Researcher: The target is a putative redox protein from Archaeoglobaceae, annotated as a regulator of disulfide bond formation: MKVRKSVDCIGMFCPTPLFEARKAVEEVEVGEIVEVLADDPSAKKDIPEWAERAGHEVVDVKEDDGVFIIKIRRGV

The starting design is a 74-residue minibinder: SNEIIKEILKEIRKKGPKGYKELKDLIIENGLDKEVLEDVIKAMENPDKSDEQRAQTMKDVIDYLLDKLDKQDQ

Computed backbone of the complex, before any changes:
Amino acid sequence: MKVRKSVDCIGMFCPTPLFEARKAVEEVEVGEIVEVLADDPSAKKDIPEWAERAGHEVVDVKEDDGVFIIKIRRGV
Amino acid sequence: SNEIIKEILKEIRKKGPKGYKELKDLIIENGLDKEVLEDVIKAMENPDKSDEQRAQTMKDVIDYLLDKLDKQDQ
């Protein structure tokens, strides 16, 4: 699956990475994927939980050198 | 039009953390996103956050809401 948009939230803290993720998902079409980069430990839990609650799909979560790489497919 | 709400948000942004009660009241009174309210409360009322983090949170929340209202007006 091709990432339509990538959002760099490194250095941001709760709730800002979550807000950036919400904005980015709204800017793509249903079925398209947004990638979010964040290093705030709260984002690892908060972004996937929001995405599932909002009707989106978390298609991948990786961690590399303290950076969380979260891929979300827009569902609605 | 959301122009009045946007102007109030801009005034609250100038106050920084001192505007927190006004921000909460505005979100509640105008039916702005309930999840944003919960996220804001969690962030602002966390005793482990510094004053600097609270100030940045206020700015970021208000900028997010302003952007959302701008998109609604299109």

How does it sit?

Modeller: Its third and fourth helices lie against the target's Pro15, Thr16 and Phe19, on a helix, and Phe13, in the preceding loop. Salt bridges surround this patch. All structures and outcomes here are computed, not measured.

Researcher: I'm thinking about V61A, where the binder's fourth helix rests on target Phe19. Worth it?

Modeller: Probably, yes. A large gain in binding is predicted, making this mutant the baseline. Ala61 still meets the ring, while binder Asp60 gains contact with target Phe19 and binder Tyr64 with target Arg22, which loses its salt bridge to binder Glu35. A smaller side chain may let the helix settle closer.

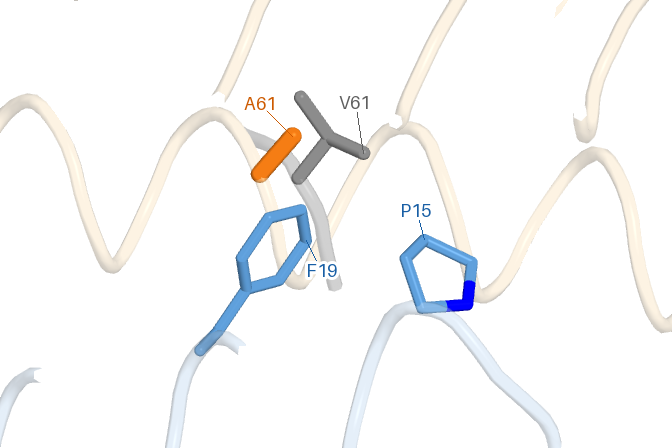
V61A beside target Pro15 and Phe19, with the old side chain gray, the new one orange and target residues blue. Each close-up shows one of several predicted models, with close polar atoms joined by dashes; the discussion ignores those that don't recur across predictions.

Researcher: What's the verdict on A43V? That third-helix alanine touches target Pro15.

Modeller: Unfavourable, with much weaker binding predicted. Valine only grazes target Cys14 and Pro15, and binder Lys49 loses its hydrogen bond to the Cys14 backbone. The bulk probably wedges the surfaces apart.

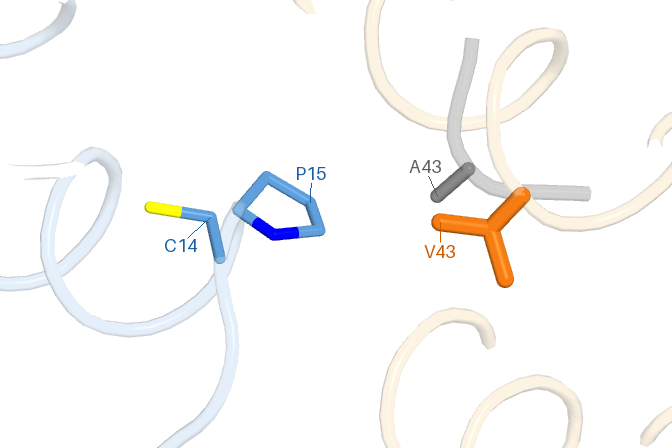
A43V beside target Cys14 and Pro15.

Researcher: Does K49E, replacing the loop lysine bonded to target Cys14, improve binding, or is it a liability?

Modeller: It's predicted to be a serious liability. No reliable pose emerges, so the new contacts are unknown. Glutamate presumably cannot substitute for lysine as a hydrogen-bond donor.

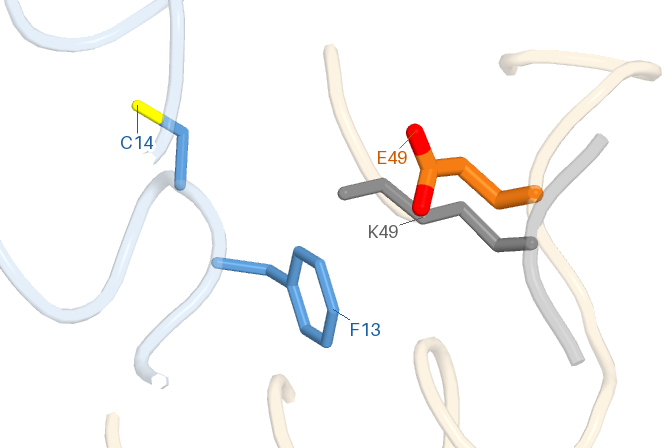
K49E with target Phe13 and Cys14.

Researcher: Binder Asp60 hydrogen-bonds to target Thr16 and touches Phe19. How would you describe the impact of D60S?

Modeller: Positive, most likely: predicted binding improves, and the replacement joins the baseline. Serine leaves Phe19 but keeps the Thr16 bond. Binder Gln56, a turn away, now touches target Met12 and hydrogen-bonds to target Thr16 and the Phe13 backbone, perhaps because serine leaves it room.

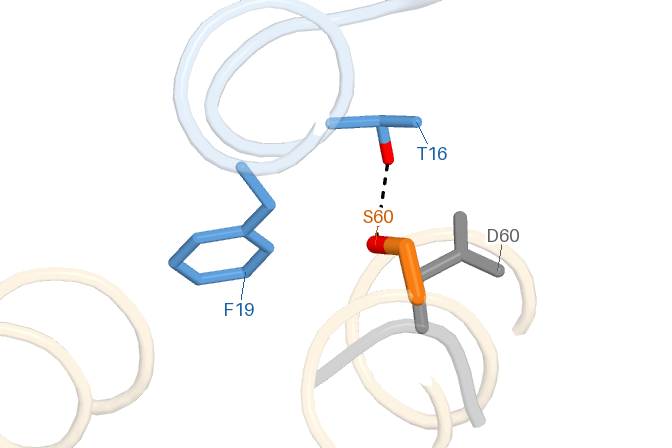
D60S beside target Thr16 and Phe19.

Researcher: Binder Asp39 lies against target Pro15 and Phe19 and pairs with Arg22. Is D39P worth it?

Modeller: Probably not; binding is predicted to fall. Proline adds contact with target Leu18, but the salt bridge goes, as does binder Lys49's hydrogen bond. Lacking a backbone amide hydrogen, proline may also distort the third helix.

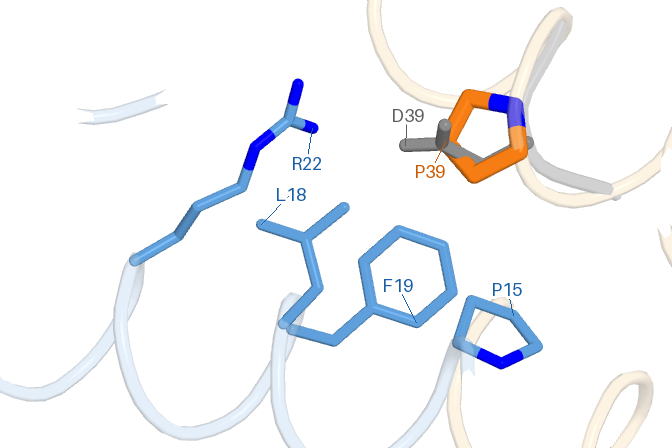
D39P among target Pro15, Leu18, Phe19 and Arg22.

Researcher: What's the verdict on Q56L, at the glutamine contacting target Met12, Phe13 and Thr16?

Modeller: Unfavourable, with far weaker predicted binding. Leucine retains only the packing against Thr16. Its hydrocarbon side chain cannot make glutamine's hydrogen bonds, a likely cause of the drop.

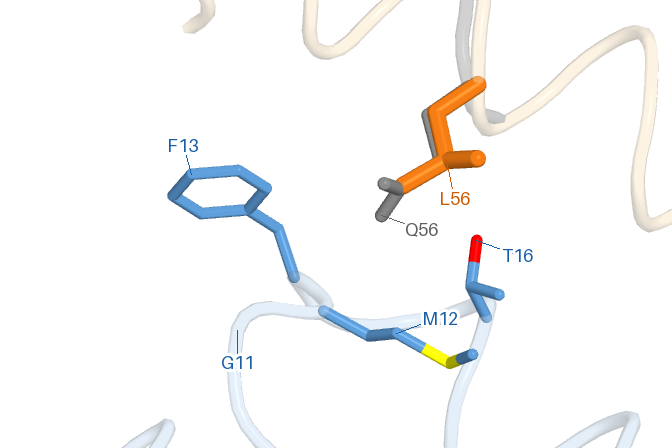
Q56L with target Gly11, Met12, Phe13 and Thr16.

Researcher: Binder Asp67 touches target Lys23, close to the like charge of target Glu27. Does D67L help or hurt?

Modeller: It's predicted to hurt badly. Leucine keeps the Lys23 contact, but binder Tyr64 loses target Phe19 and a hydrogen bond to target Glu26. Such shifts may outweigh any relief from repulsion.

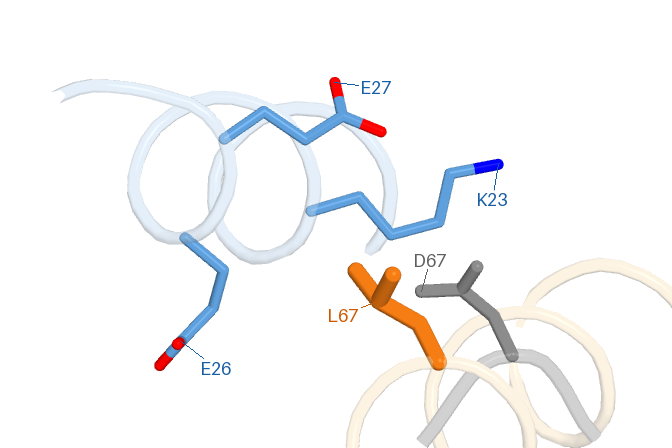
D67L near target Lys23, Glu26 and Glu27.

Researcher: Back at binder Gln56, bonded to target Phe13 and Thr16, what impact does Q56V have?

Modeller: Negative, according to the prediction. Valine rests against Phe13 without those hydrogen bonds, and packing apparently cannot compensate.

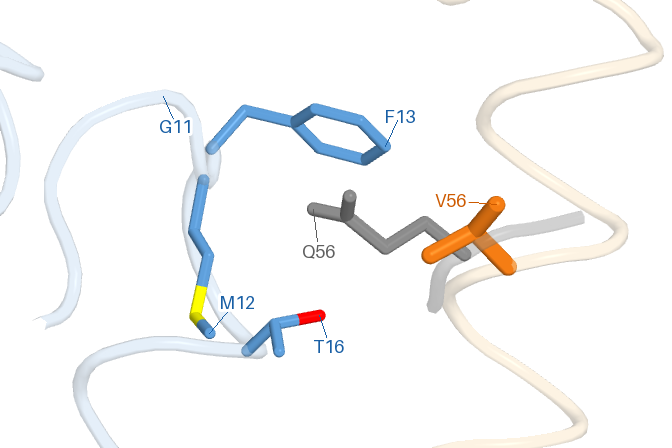
Q56V with target Gly11, Met12, Phe13 and Thr16.

Researcher: I'm considering V36W, where the third helix meets target Phe19. Worth it?

Modeller: Probably not; binding is predicted to fall sharply. Tryptophan reaches target Arg22 as well, but binder Tyr64 loses target Phe19 and binder Asp39 loses target Pro15. The big ring may crowd its neighbours.

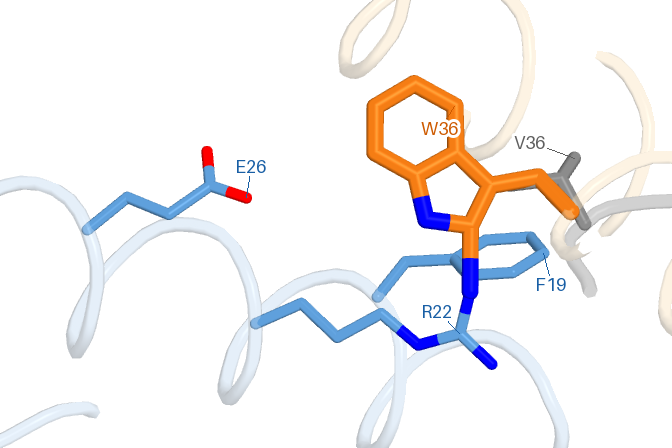
V36W near target Phe19, Arg22 and Glu26.

Researcher: And the verdict on Q56I, again replacing the glutamine that links target Phe13 and Thr16?

Modeller: Unfavourable, with weaker binding expected. Like valine, isoleucine touches only Phe13. The nonpolar replacements all suggest that this position needs its hydrogen bonds.

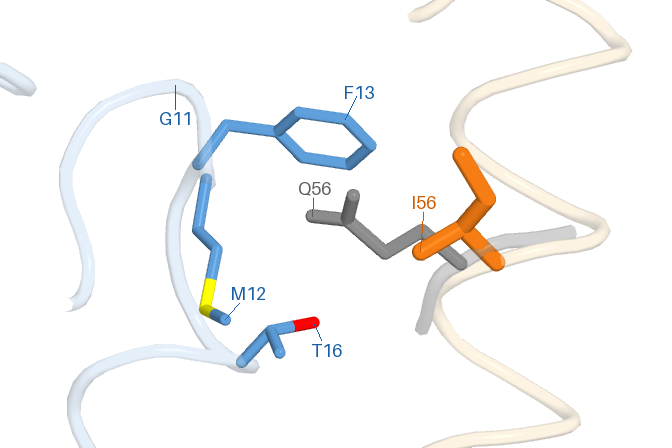
Q56I with target Gly11, Met12, Phe13 and Thr16.

Researcher: Binder Ala61 sits against target Phe19. Is A61M an improvement or a liability?

Modeller: A major liability in the prediction, and the binder cannot be placed with confidence. Methionine is plausibly too long for a space where even valine seems large.

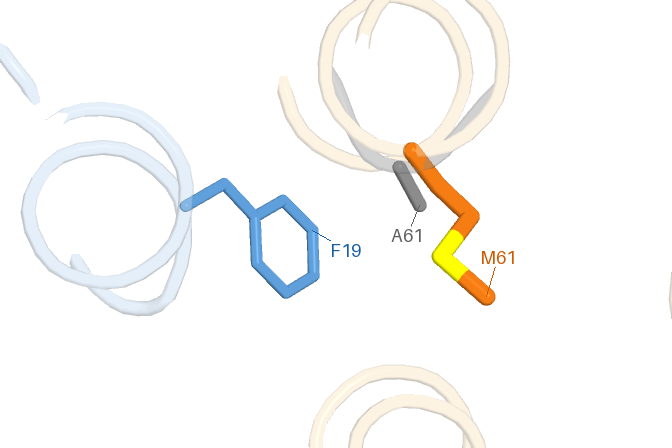
A61M with target Phe19.

Researcher: How would you describe the impact of K68N? That lysine only brushes target Glu26.

Modeller: Negligible, most likely; predicted binding is about the same, so the baseline keeps lysine. Asparagine also just skims Glu26, which gains a salt bridge to binder Lys71. Position 68 seems peripheral.

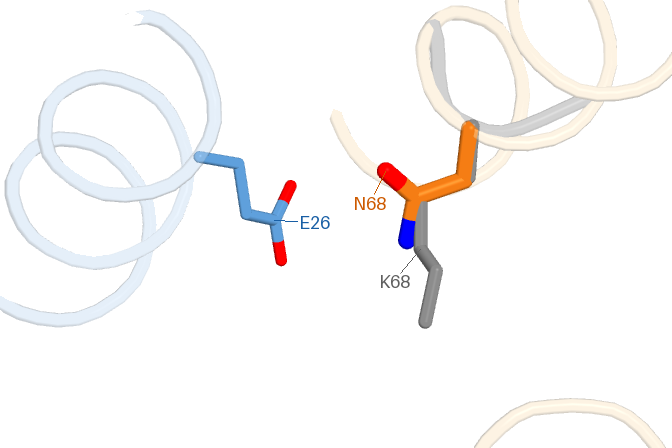
K68N near target Glu26.

Researcher: Binder Gln53 leans on target Phe13. Is Q53I worth making?

Modeller: Probably not; a loss of binding is predicted. Isoleucine still meets Phe13, but binder Lys49 loses its backbone partner and binder Tyr64 leaves target Phe19. The branched side chain may shift how the helix sits.

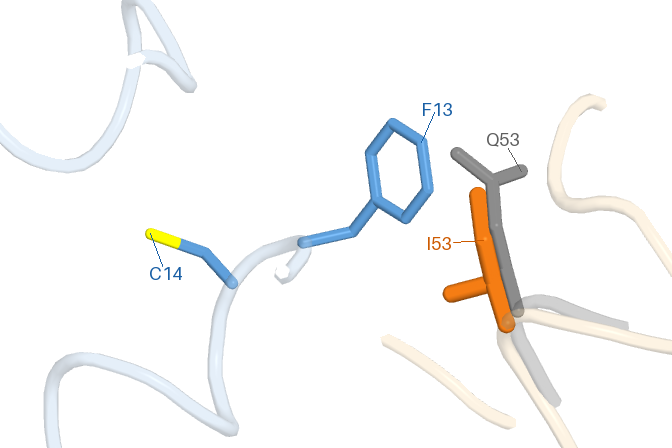
Q53I beside target Phe13 and Cys14.

Researcher: What's the verdict on A61S, at the alanine facing target Phe19?

Modeller: Unfavourable: modelled binding weakens. The contacts are unchanged and don't explain it, though burying a hydroxyl against the ring could be costly.

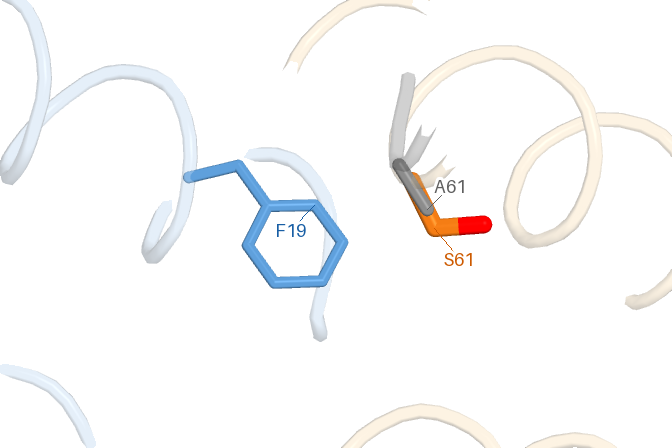
A61S beside target Phe19.

Researcher: Binder Tyr64 lies across target Phe19, Arg22 and Lys23 and hydrogen-bonds to Glu26. Does Y64F improve binding, or is it a liability?

Modeller: It improves predicted binding, and this mutant becomes the baseline. Phenylalanine keeps the packing without the hydrogen bond. Perhaps that bond does not repay the cost of taking the hydroxyl out of water.

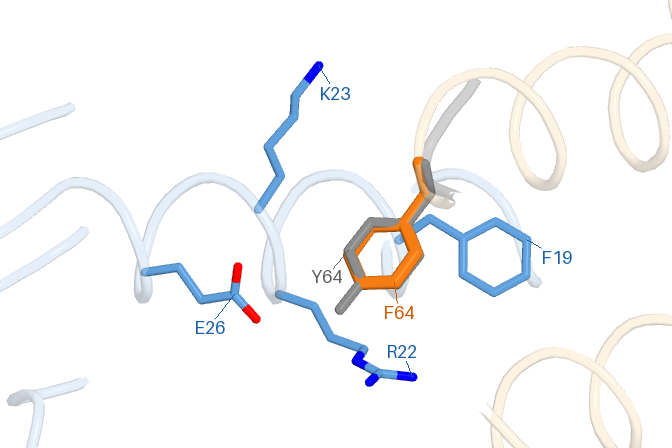
Y64F among target Phe19, Arg22, Lys23 and Glu26.

Researcher: With that ring against target Phe19, Arg22 and Lys23, what's the impact of F64L?

Modeller: Most likely negative, with lower predicted affinity. Leucine touches the same residues, while binder Lys71 loses its salt bridge to target Glu27. A flat ring may cover this surface better.

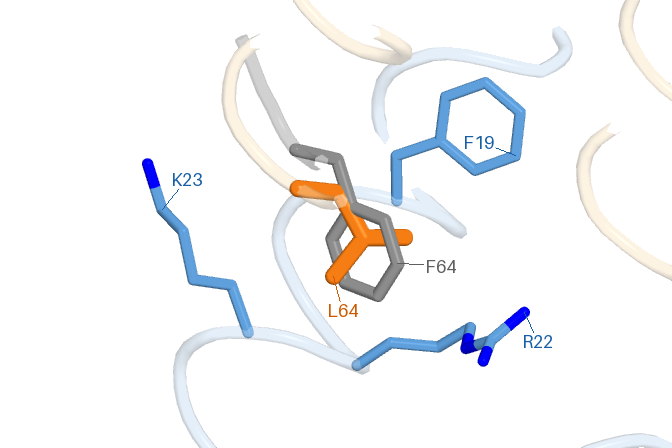
F64L among target Phe19, Arg22 and Lys23.

Researcher: I'm thinking about T57S, at the threonine resting on target Pro15. Worth it?

Modeller: Probably not; a steep fall is predicted. Serine still touches Pro15, but binder Gln56 loses target Met12. Threonine's methyl may fill space and steady this stretch.

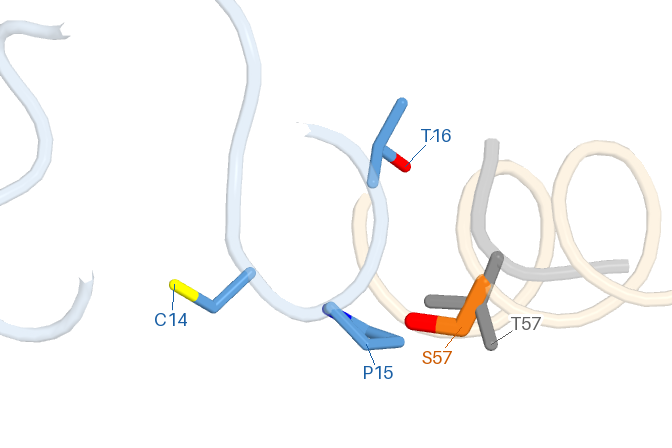
T57S beside target Cys14, Pro15 and Thr16.

Researcher: What's the verdict on D67Q? The aspartate touches target Lys23, near acidic Glu26 and Glu27.

Modeller: Unfavourable, with weaker binding predicted. Glutamine adds a hydrogen bond to the Lys23 backbone, but binder Phe64 loses target Phe19 and binder Lys71 its bridge to Glu27. As with leucine here, disturbing position 64 may be the cost.

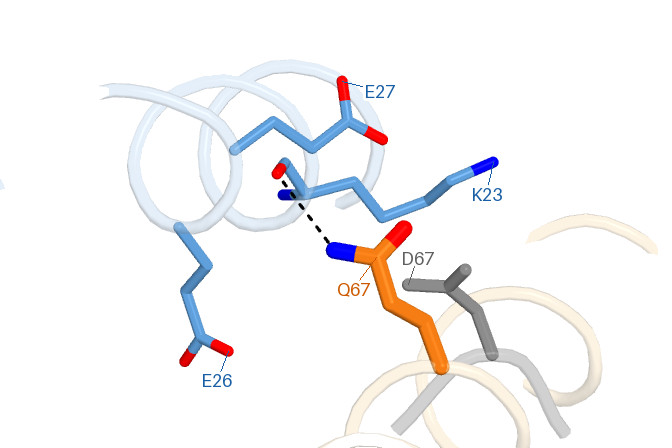
D67Q near target Lys23, Glu26 and Glu27.

Researcher: Which mutant ranks highest overall?

Modeller: The one carrying V61A, D60S and Y64F, with a confidently modelled interface and far better predicted binding than the start: SNEIIKEILKEIRKKGPKGYKELKDLIIENGLDKEVLEDVIKAMENPDKSDEQRAQTMKSAIDFLLDKLDKQDQ

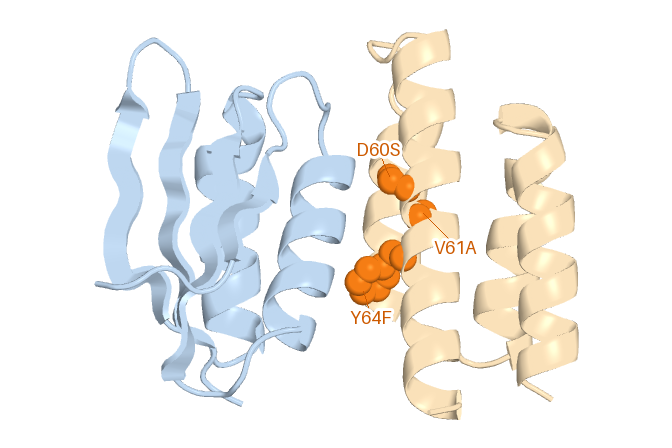
The final complex, target pale blue and binder pale orange, with the side chains changed by V61A, D60S and Y64F as orange spheres.

Researcher: So what does this target want from a binder?

Modeller: The predictions favour a close fit around target Pro15 and Phe19. On the binder, that means small, nonpolar Ala43 and Ala61, modest Val36, Thr57 with its methyl, and an aromatic ring without a hydroxyl at 64.

They also favour polar groups along the target's loop and helix start: binder Lys49 for the target's Cys14 backbone, binder Gln56 for its Phe13 backbone and Thr16, and binder Ser60 for the same threonine. Binder Asp39, Gln53 and Asp67 are best kept, despite the like charges near the last.

They argue against extra bulk at binder positions 36, 43 and 61, a hydroxyl at 61, proline at 39, charge reversal at 49, and nonpolar replacements at 53, 56 and 67. Several mutants gain contacts and still rank lower, so weigh each new contact against what is lost elsewhere.